# Minibinder design against a Cryobacterium ArsR-family regulator

Target, an ArsR-family DNA-binding transcriptional regulator: MHADAHGAVTYDIVYLLPAVDVVAELANPVRMKIILALRETEMSANHLADIVDGSPRIVARQLARPSAAGIVAERNHGLRVFYCLANEHVADLAINGVLQAQHAVPTEPDTRPSP

Starting 78-residue binder: MSEEEKKRKKLLKQIDDLLGDVPIFQDPEKYEKAKKQFEEQKTVDEILEKGKKIAKKLPPRALQIAFGNRLKKLAAEQ

The predicted pose of the binder on its target:
């Protein structure tokens, strides 16, 4: 049972292993950056490459596992590939990871989430 | 044609390629409007300035950054 009336996260072992796999996909700074950018909007491989200071080939390689896992989706328009998130959950996880890290880094006093 | 006009035409081609990566410009009316705004500019500097103005208006912030970074690259090539 998931997302029931009281909103409790289930602790059933059947979900823990898949949940670990989702977290593992975020254990890469390049993939985290991509996921955070896609939270805002659908983006082309070319734009994602600019975001991560890489190439469209690097973006495709980094997103192969998330795409196979159903975390991201892709579509073509003309000669370009565009990516979007299948849902909001992985982006929310990435945001919370950043927020947690901000408490450990002495940079800004304002800890409110950024989009 | 002059060297300046060659640079201008090359930049307009590069700008057109940049527009194709922005989903909002998949709408033909918005694409043609933006394309016309760039073609009205007479110099390389004016085209780049127009690009900066358009970049600032792009929602959301990720697109502003991505488009802006590509525009900066083009400016450095001039």
């Amino acid at each position: 049972m998931h997302a029931d009336a009281h909103g409790a996260v289930t602790y059933d072992i059947v979900y823990l292993l898949p949940a670990v796999d989702v977290v593992a996909e975020l254990a890469n700074p390049v993939r985290m950056k991509i996921i955070l950018a896609l939270r805002e909007t659908e983006m082309s491989a070319n734009h994602l490459a600019d975001i991560v200071d890489g190439s469209p080939r690097i973006v495709a390689r980094q997103l192969a596992r998330p795409s196979a896992a159903g975390i991201v989706a892709e579509r073509n328009h003309g000669l370009r590939v565009f990516y979007c998130l299948a849902n909001e959950h992985v982006a929310d996880l990435a945001i919370n990871g950043v927020l947690q890290a901000q408490h450990a880094v002495p940079t800004e006093p304002d800890t409110r989430p950024s989009p | 044609m002059s060297e300046e006009e060659k640079k201008r035409k090359k930049l307009l081609k590069q700008i057109d390629d940049l527009l194709g990566d922005v989903p909002i410009f998949q709408d033909p009316e918005k694409y043609e409007k933006a394309k016309k705004q760039f073609e009205e500019q007479k110099t390389v500097d004016e085209i780049l300035e127009k690009g900066k103005k358009i970049a600032k208006k792009l929602p959301p912030r990720a697109l502003q950054i991505a488009f802006g970074n590509r525009l900066k690259k083009l400016a450095a090539e001039q």

All structures and outcomes here were computed, and none was measured.

## The site

The site combined a helical surface, running from target Ala37 to Asp50, with strands carrying target Arg75, His77, Arg80 and Phe82. On binder helix 1, Asp17 and Asp21 formed salt bridges with target Arg80, and Asp21 also hydrogen-bonded to target Ser44, Asn46 and His47. The following loop met the strands, while binder helix 4 lay across the helical surface, pairing its Arg70 with target Asp50.

## Helix 1, helix 4 and the binder loops

The L18N/L63I variant was built from the starting design and was predicted to be the weaker binder. Binder Leu18 had no steady target contact, while Leu63 had rested against target His47. Isoleucine branches closer to the backbone and may have fitted less well, but the variant had no reliable pose to check. The starting design remained the current lead.

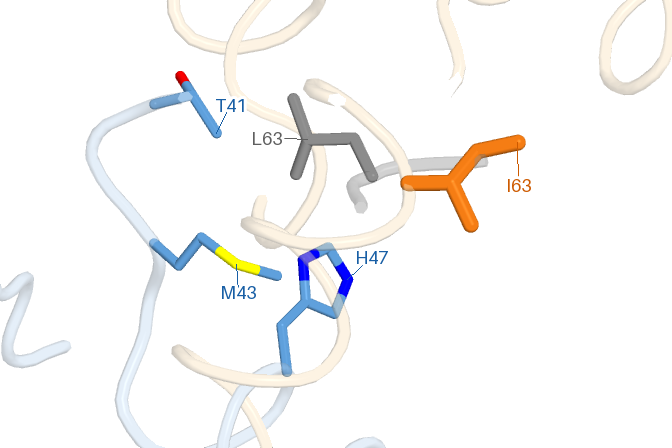
L63I on the earlier pose near target Thr41, Met43 and His47, with the old side chain gray, the new one orange and target residues blue. These views use one predicted model apiece and draw its polar contacts as dashes; the text counts only contacts that most of the models share.

After Q26N/P60K, the binder was predicted to bind tighter, and it became the current lead. The shorter amide of binder Asn26 kept the hydrogen bond to target Arg75 and the packing against His77, and added Phe82. Binder Lys60 touched target Thr41 but gave up proline's contact with Glu40, and binder Ala62 lost target Ala37. A snugger fit on the strands could explain the gain, though neither change was tested alone.

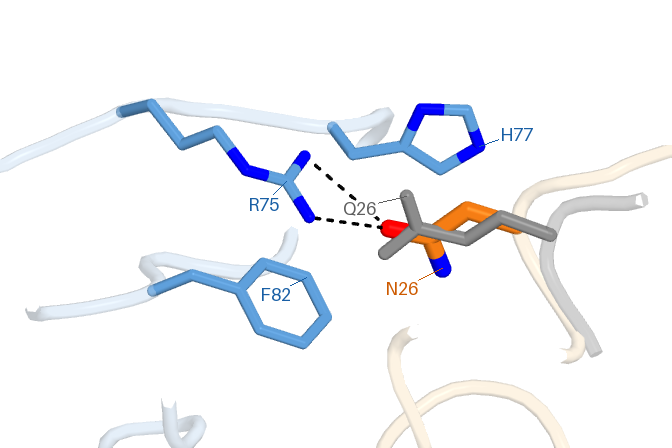
Q26N beside target Arg75, His77 and Phe82.

Carrying K9L/L18N/K56E, the binder was predicted to bind far better than the current lead and replaced it. None of the new side chains touched the target steadily, and binder Leu18 had only grazed target His47, so the contacts did not explain the gain. L18N had now appeared in both a loss and a gain, showing how little a combined result says about one change.

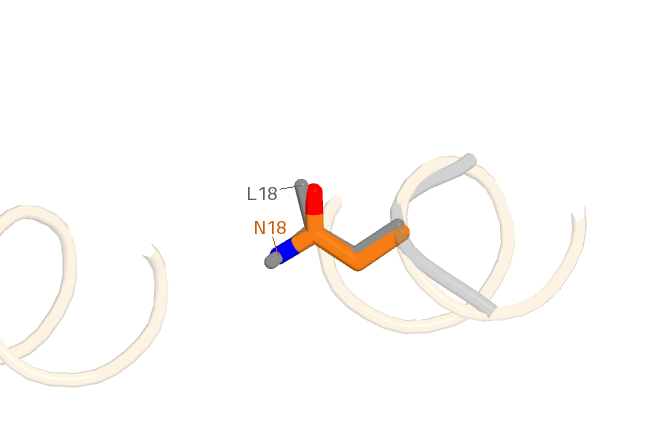
L18N, with no target residue close enough to draw.

The K60E/L63I/F67P variant was predicted to be much the weaker binder and had no dependable pose. Binder Lys60 had touched target Thr41, Leu63 by now lay against target Thr41 and Met43, and Phe67 brushed target His47. Proline could have disrupted helix 4, and glutamate brought negative charge near target Glu40 and Glu42.

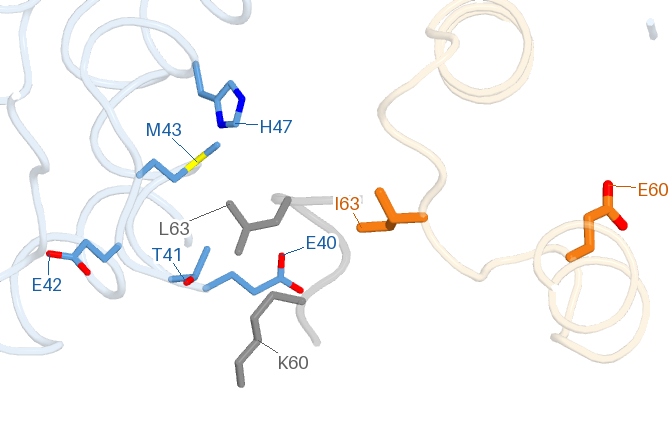
L63I/K60E on the earlier pose near target Glu40, Thr41, Glu42, Met43 and His47.

After G20W/P23M/A66N, the binder was expected to bind far more loosely, and its placement was uncertain. Binder Gly20 had skimmed target Arg80 and Phe82, Pro23 had packed against target Glu42 and Phe82, and Ala66 against target His47. Larger side chains at positions 20 and 66 may have crowded the interface, while methionine gave up proline's rigidity.

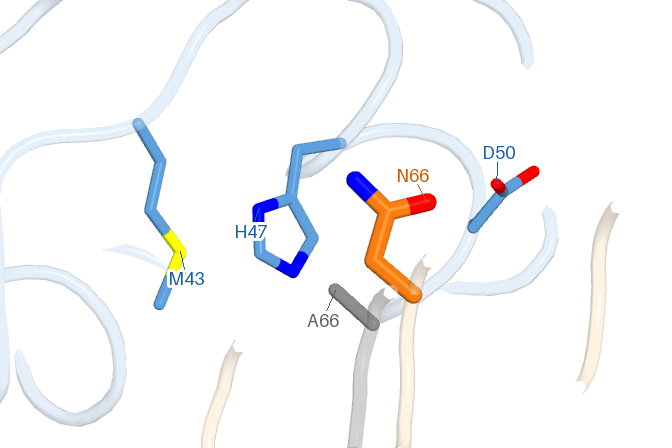
A66N near target Met43, His47 and Asp50.

## The polar contacts and helix 3

Carrying D21E/K60R, the binder was predicted to bind far worse than the current lead, with no trustworthy pose. Both changes preserved charge. Binder Asp21, however, had hydrogen-bonded to target Ser44 and Asn46 while pairing with Arg80, a network that an extra methylene could misalign. Arginine in place of binder Lys60, beside target Thr41, may also have contributed.

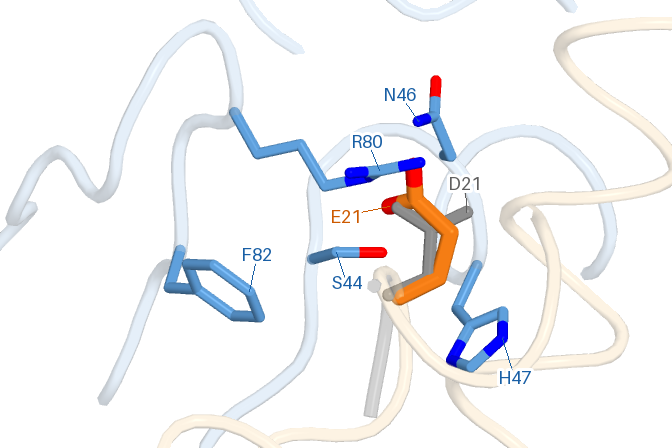
D21E on the earlier pose among target Ser44, Asn46, His47 and Arg80.

The N26L/L63V/R70H variant was modelled as a much weaker binder and could not be placed reliably. Leucine could not make binder Asn26's hydrogen bond to target Arg75, and valine offered less reach toward target Thr41 and Met43. Histidine, short and mostly neutral, was probably a poor substitute for binder Arg70, which had bonded to target Asp50 and the Asn46 backbone.

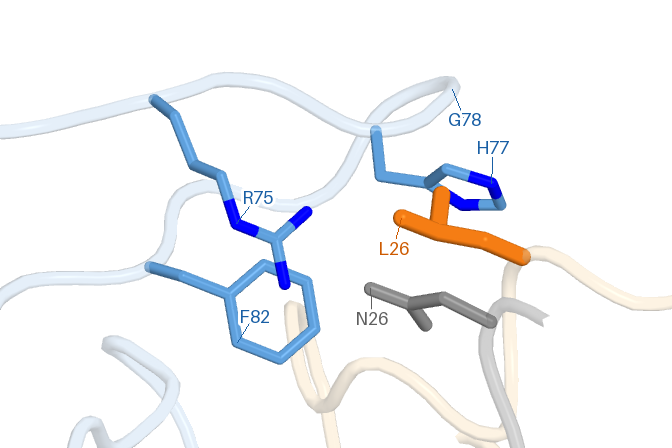
N26L on the earlier pose near target Arg75, His77 and Phe82.

After K53E/I54F, the binder was predicted to bind tighter, and this design became the current lead. Neither helix 3 position contacted the target steadily, before or after. Elsewhere, binder Asn18 gained a hydrogen bond to target His47, Ala62 regained target Ala37, and Ala66 reached target Ile51, while Arg70 lost its bond to the target Asn46 backbone. The changes may have acted indirectly, by adjusting how the binder's helices sat.

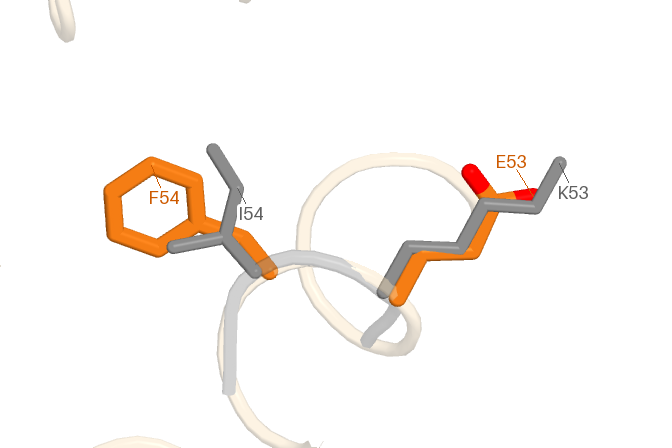
K53E/I54F with the old binder laid onto the new pose and no target residue close enough to draw.

## Helix 4 along the acidic surface

Carrying R61E/R70L, the binder was predicted to bind far worse, and no clear pose emerged. Binder Arg61 had made a backbone hydrogen bond with target Glu40, and Arg70 a salt bridge with target Asp50. Removing both positive charges and adding a negative one probably suited this acidic surface poorly.

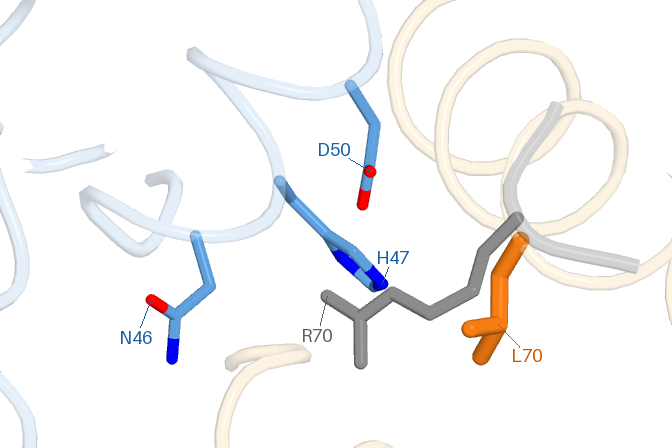
R70L on the earlier pose near target Asn46, His47 and Asp50.

The N26D/A66E variant was predicted to be much the weaker binder, with its position unresolved. Aspartate might in principle have paired with target Arg75, the hydrogen-bond partner of binder Asn26. Glutamate, though, put bulk and charge where binder Ala66 had nestled against target His47 and Ile51, near Asp50, making it the more plausible cause.

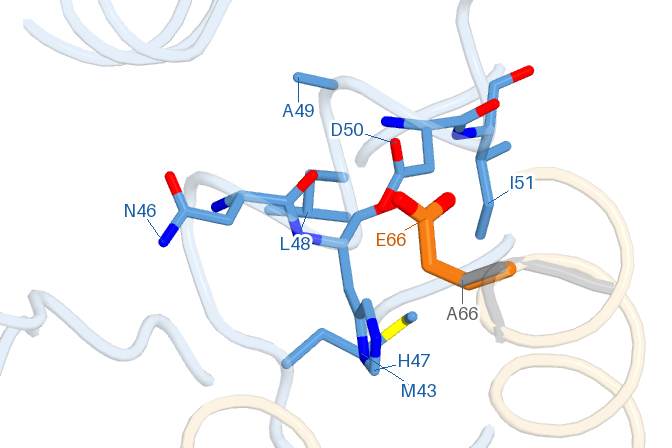
A66E on the earlier pose near target His47, Asp50 and Ile51.

After L9K/Y31K/R61E, the binder was expected to bind far more loosely and lacked a credible pose. Binder Leu9 and Tyr31 had no steady target contacts, so suspicion fell on placing an acid at position 61, beside target Glu40. The lysines could also have disturbed the binder's own packing.

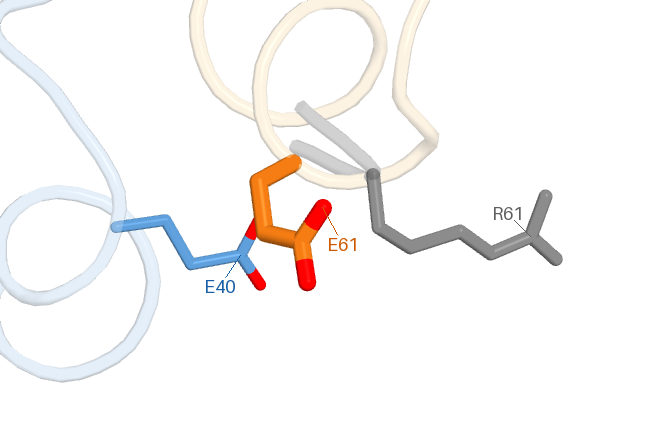
R61E on the earlier pose beside target Glu40.

## Helices 1 and 4 around target His47 and Arg80

Carrying D21S/R61Y/F67T, the binder was predicted to bind far worse, without a reliable pose. Serine could not replace binder Asp21's salt bridge to target Arg80, and threonine removed the Phe67 ring that had leaned on target His47. Tyrosine also took away the positive charge beside target Glu40.

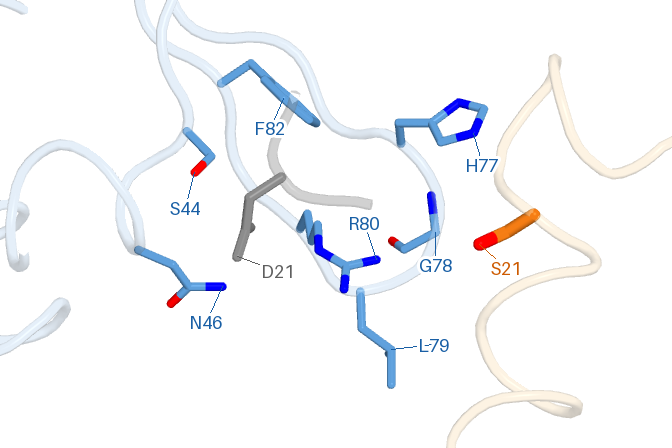
D21S on the earlier pose near target Ser44, Asn46 and Arg80.

The D16E/I65L/F67Q variant was computed to be a much weaker binder, with an uncertain placement. Binder Asp16 and Ile65 had only brushed target Arg80 and Ile51, respectively, and their replacements were conservative. Losing the aromatic contact between binder Phe67 and target His47 seemed the likelier explanation.

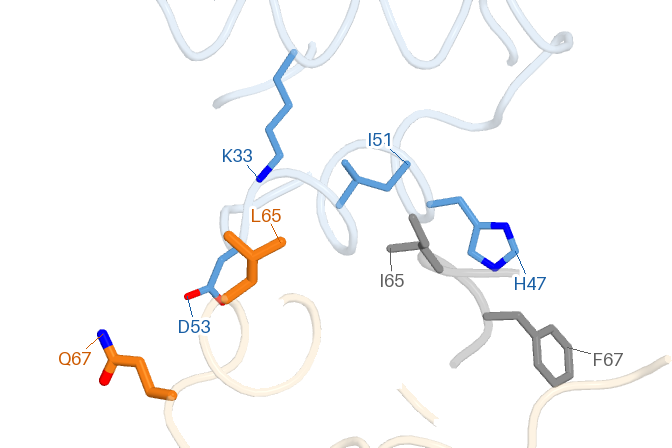
F67Q/I65L on the earlier pose near target Lys33, His47, Ile51 and Asp53.

After G20D/R61Q, the binder was predicted to bind far more loosely, and its pose was undetermined. Aspartate near target Arg80 looked complementary, but binder Gly20 may have left no room for a side chain. Although binder Arg61 met target Glu40 through a backbone hydrogen bond, its charge may have mattered too, and glutamine lacked it.

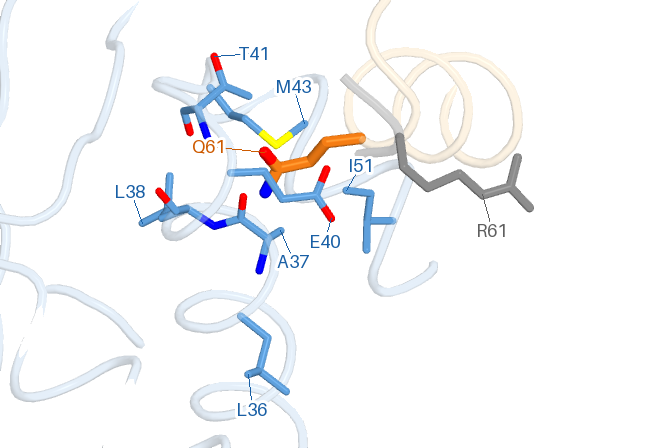
R61Q on the earlier pose near target Ala37, Glu40, Thr41 and Met43.

Carrying D17R/L63S, the binder was predicted to bind far worse than the current lead. Binder Arg17 kept the backbone hydrogen bond with target Arg80 but brought like charges together. Binder Ser63 only grazed target Thr41 and Met43, where leucine had packed. Repulsion, lost hydrophobic contact or both could account for the drop.

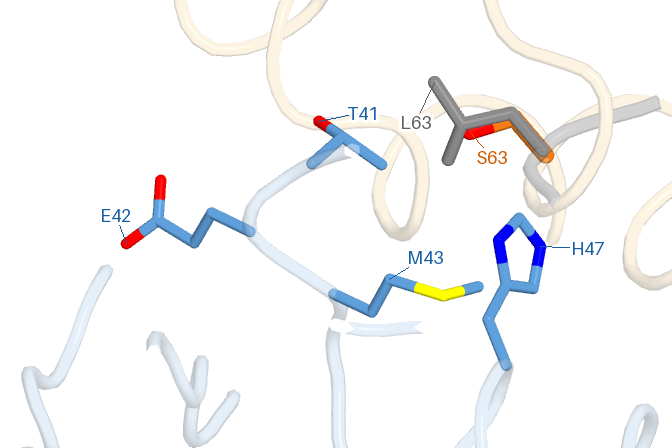
L63S near target Thr41, Glu42, Met43 and His47.

The R61V/A66R variant was predicted to be much the weaker binder and yielded no convincing pose. Valine removed the positive charge near target Glu40. Arginine was probably too large for binder Ala66's place against target His47 and Ile51, as asparagine and glutamate may have been.

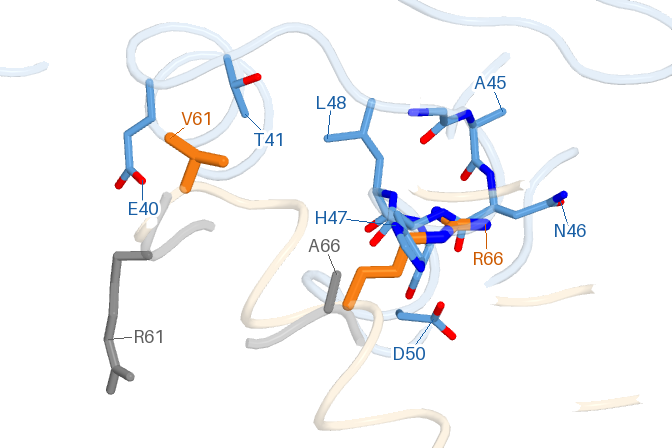
A66R/R61V on the earlier pose near target Glu40, Thr41, His47 and Asp50.

## The assembled interface

The best design carried K9L/L18N/Q26N/K53E/I54F/K56E/P60K. It had a confidently modelled interface and was predicted to bind far better than the starting design.

Final binder: MSEEEKKRLKLLKQIDDNLGDVPIFNDPEKYEKAKKQFEEQKTVDEILEKGKEFAEKLPKRALQIAFGNRLKKLAAEQ

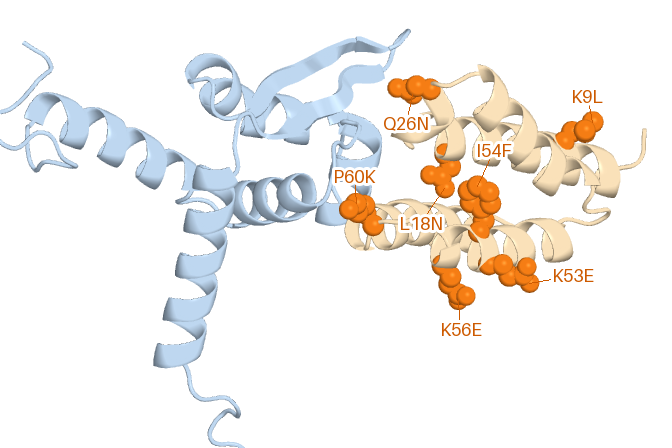
The final complex, with the target pale blue, the binder pale orange and side chains that differ from the start as orange spheres.

## What the target wants

Every round combined changes, so preferences at single positions were inferred. On the strand side, the predictions favored aspartate at binder position 21, linking target Ser44, Asn46, His47 and Arg80. They also favored binder Gly20 and Pro23 near target Phe82, and a short amide at position 26 for target Arg75.

Along helix 4, they favored small side chains at binder positions 62 and 66, leucine at 63 against target Thr41 and Met43, and an aromatic ring at 67 against target His47. Binder Arg61, Arg70 and Lys73 supplied positive charge near target Glu40, Asp50 and Asp53, respectively, and binder Asn69 hydrogen-bonded to the target Asp50 backbone.

The predictions argued against bulk at binder positions 20 and 66, acids at 60 and 61, arginine at 17, and even conservative swaps at 21 and 63. Positions away from the target deserved attention too, since some predicted gains came from side chains that made no steady contact with it.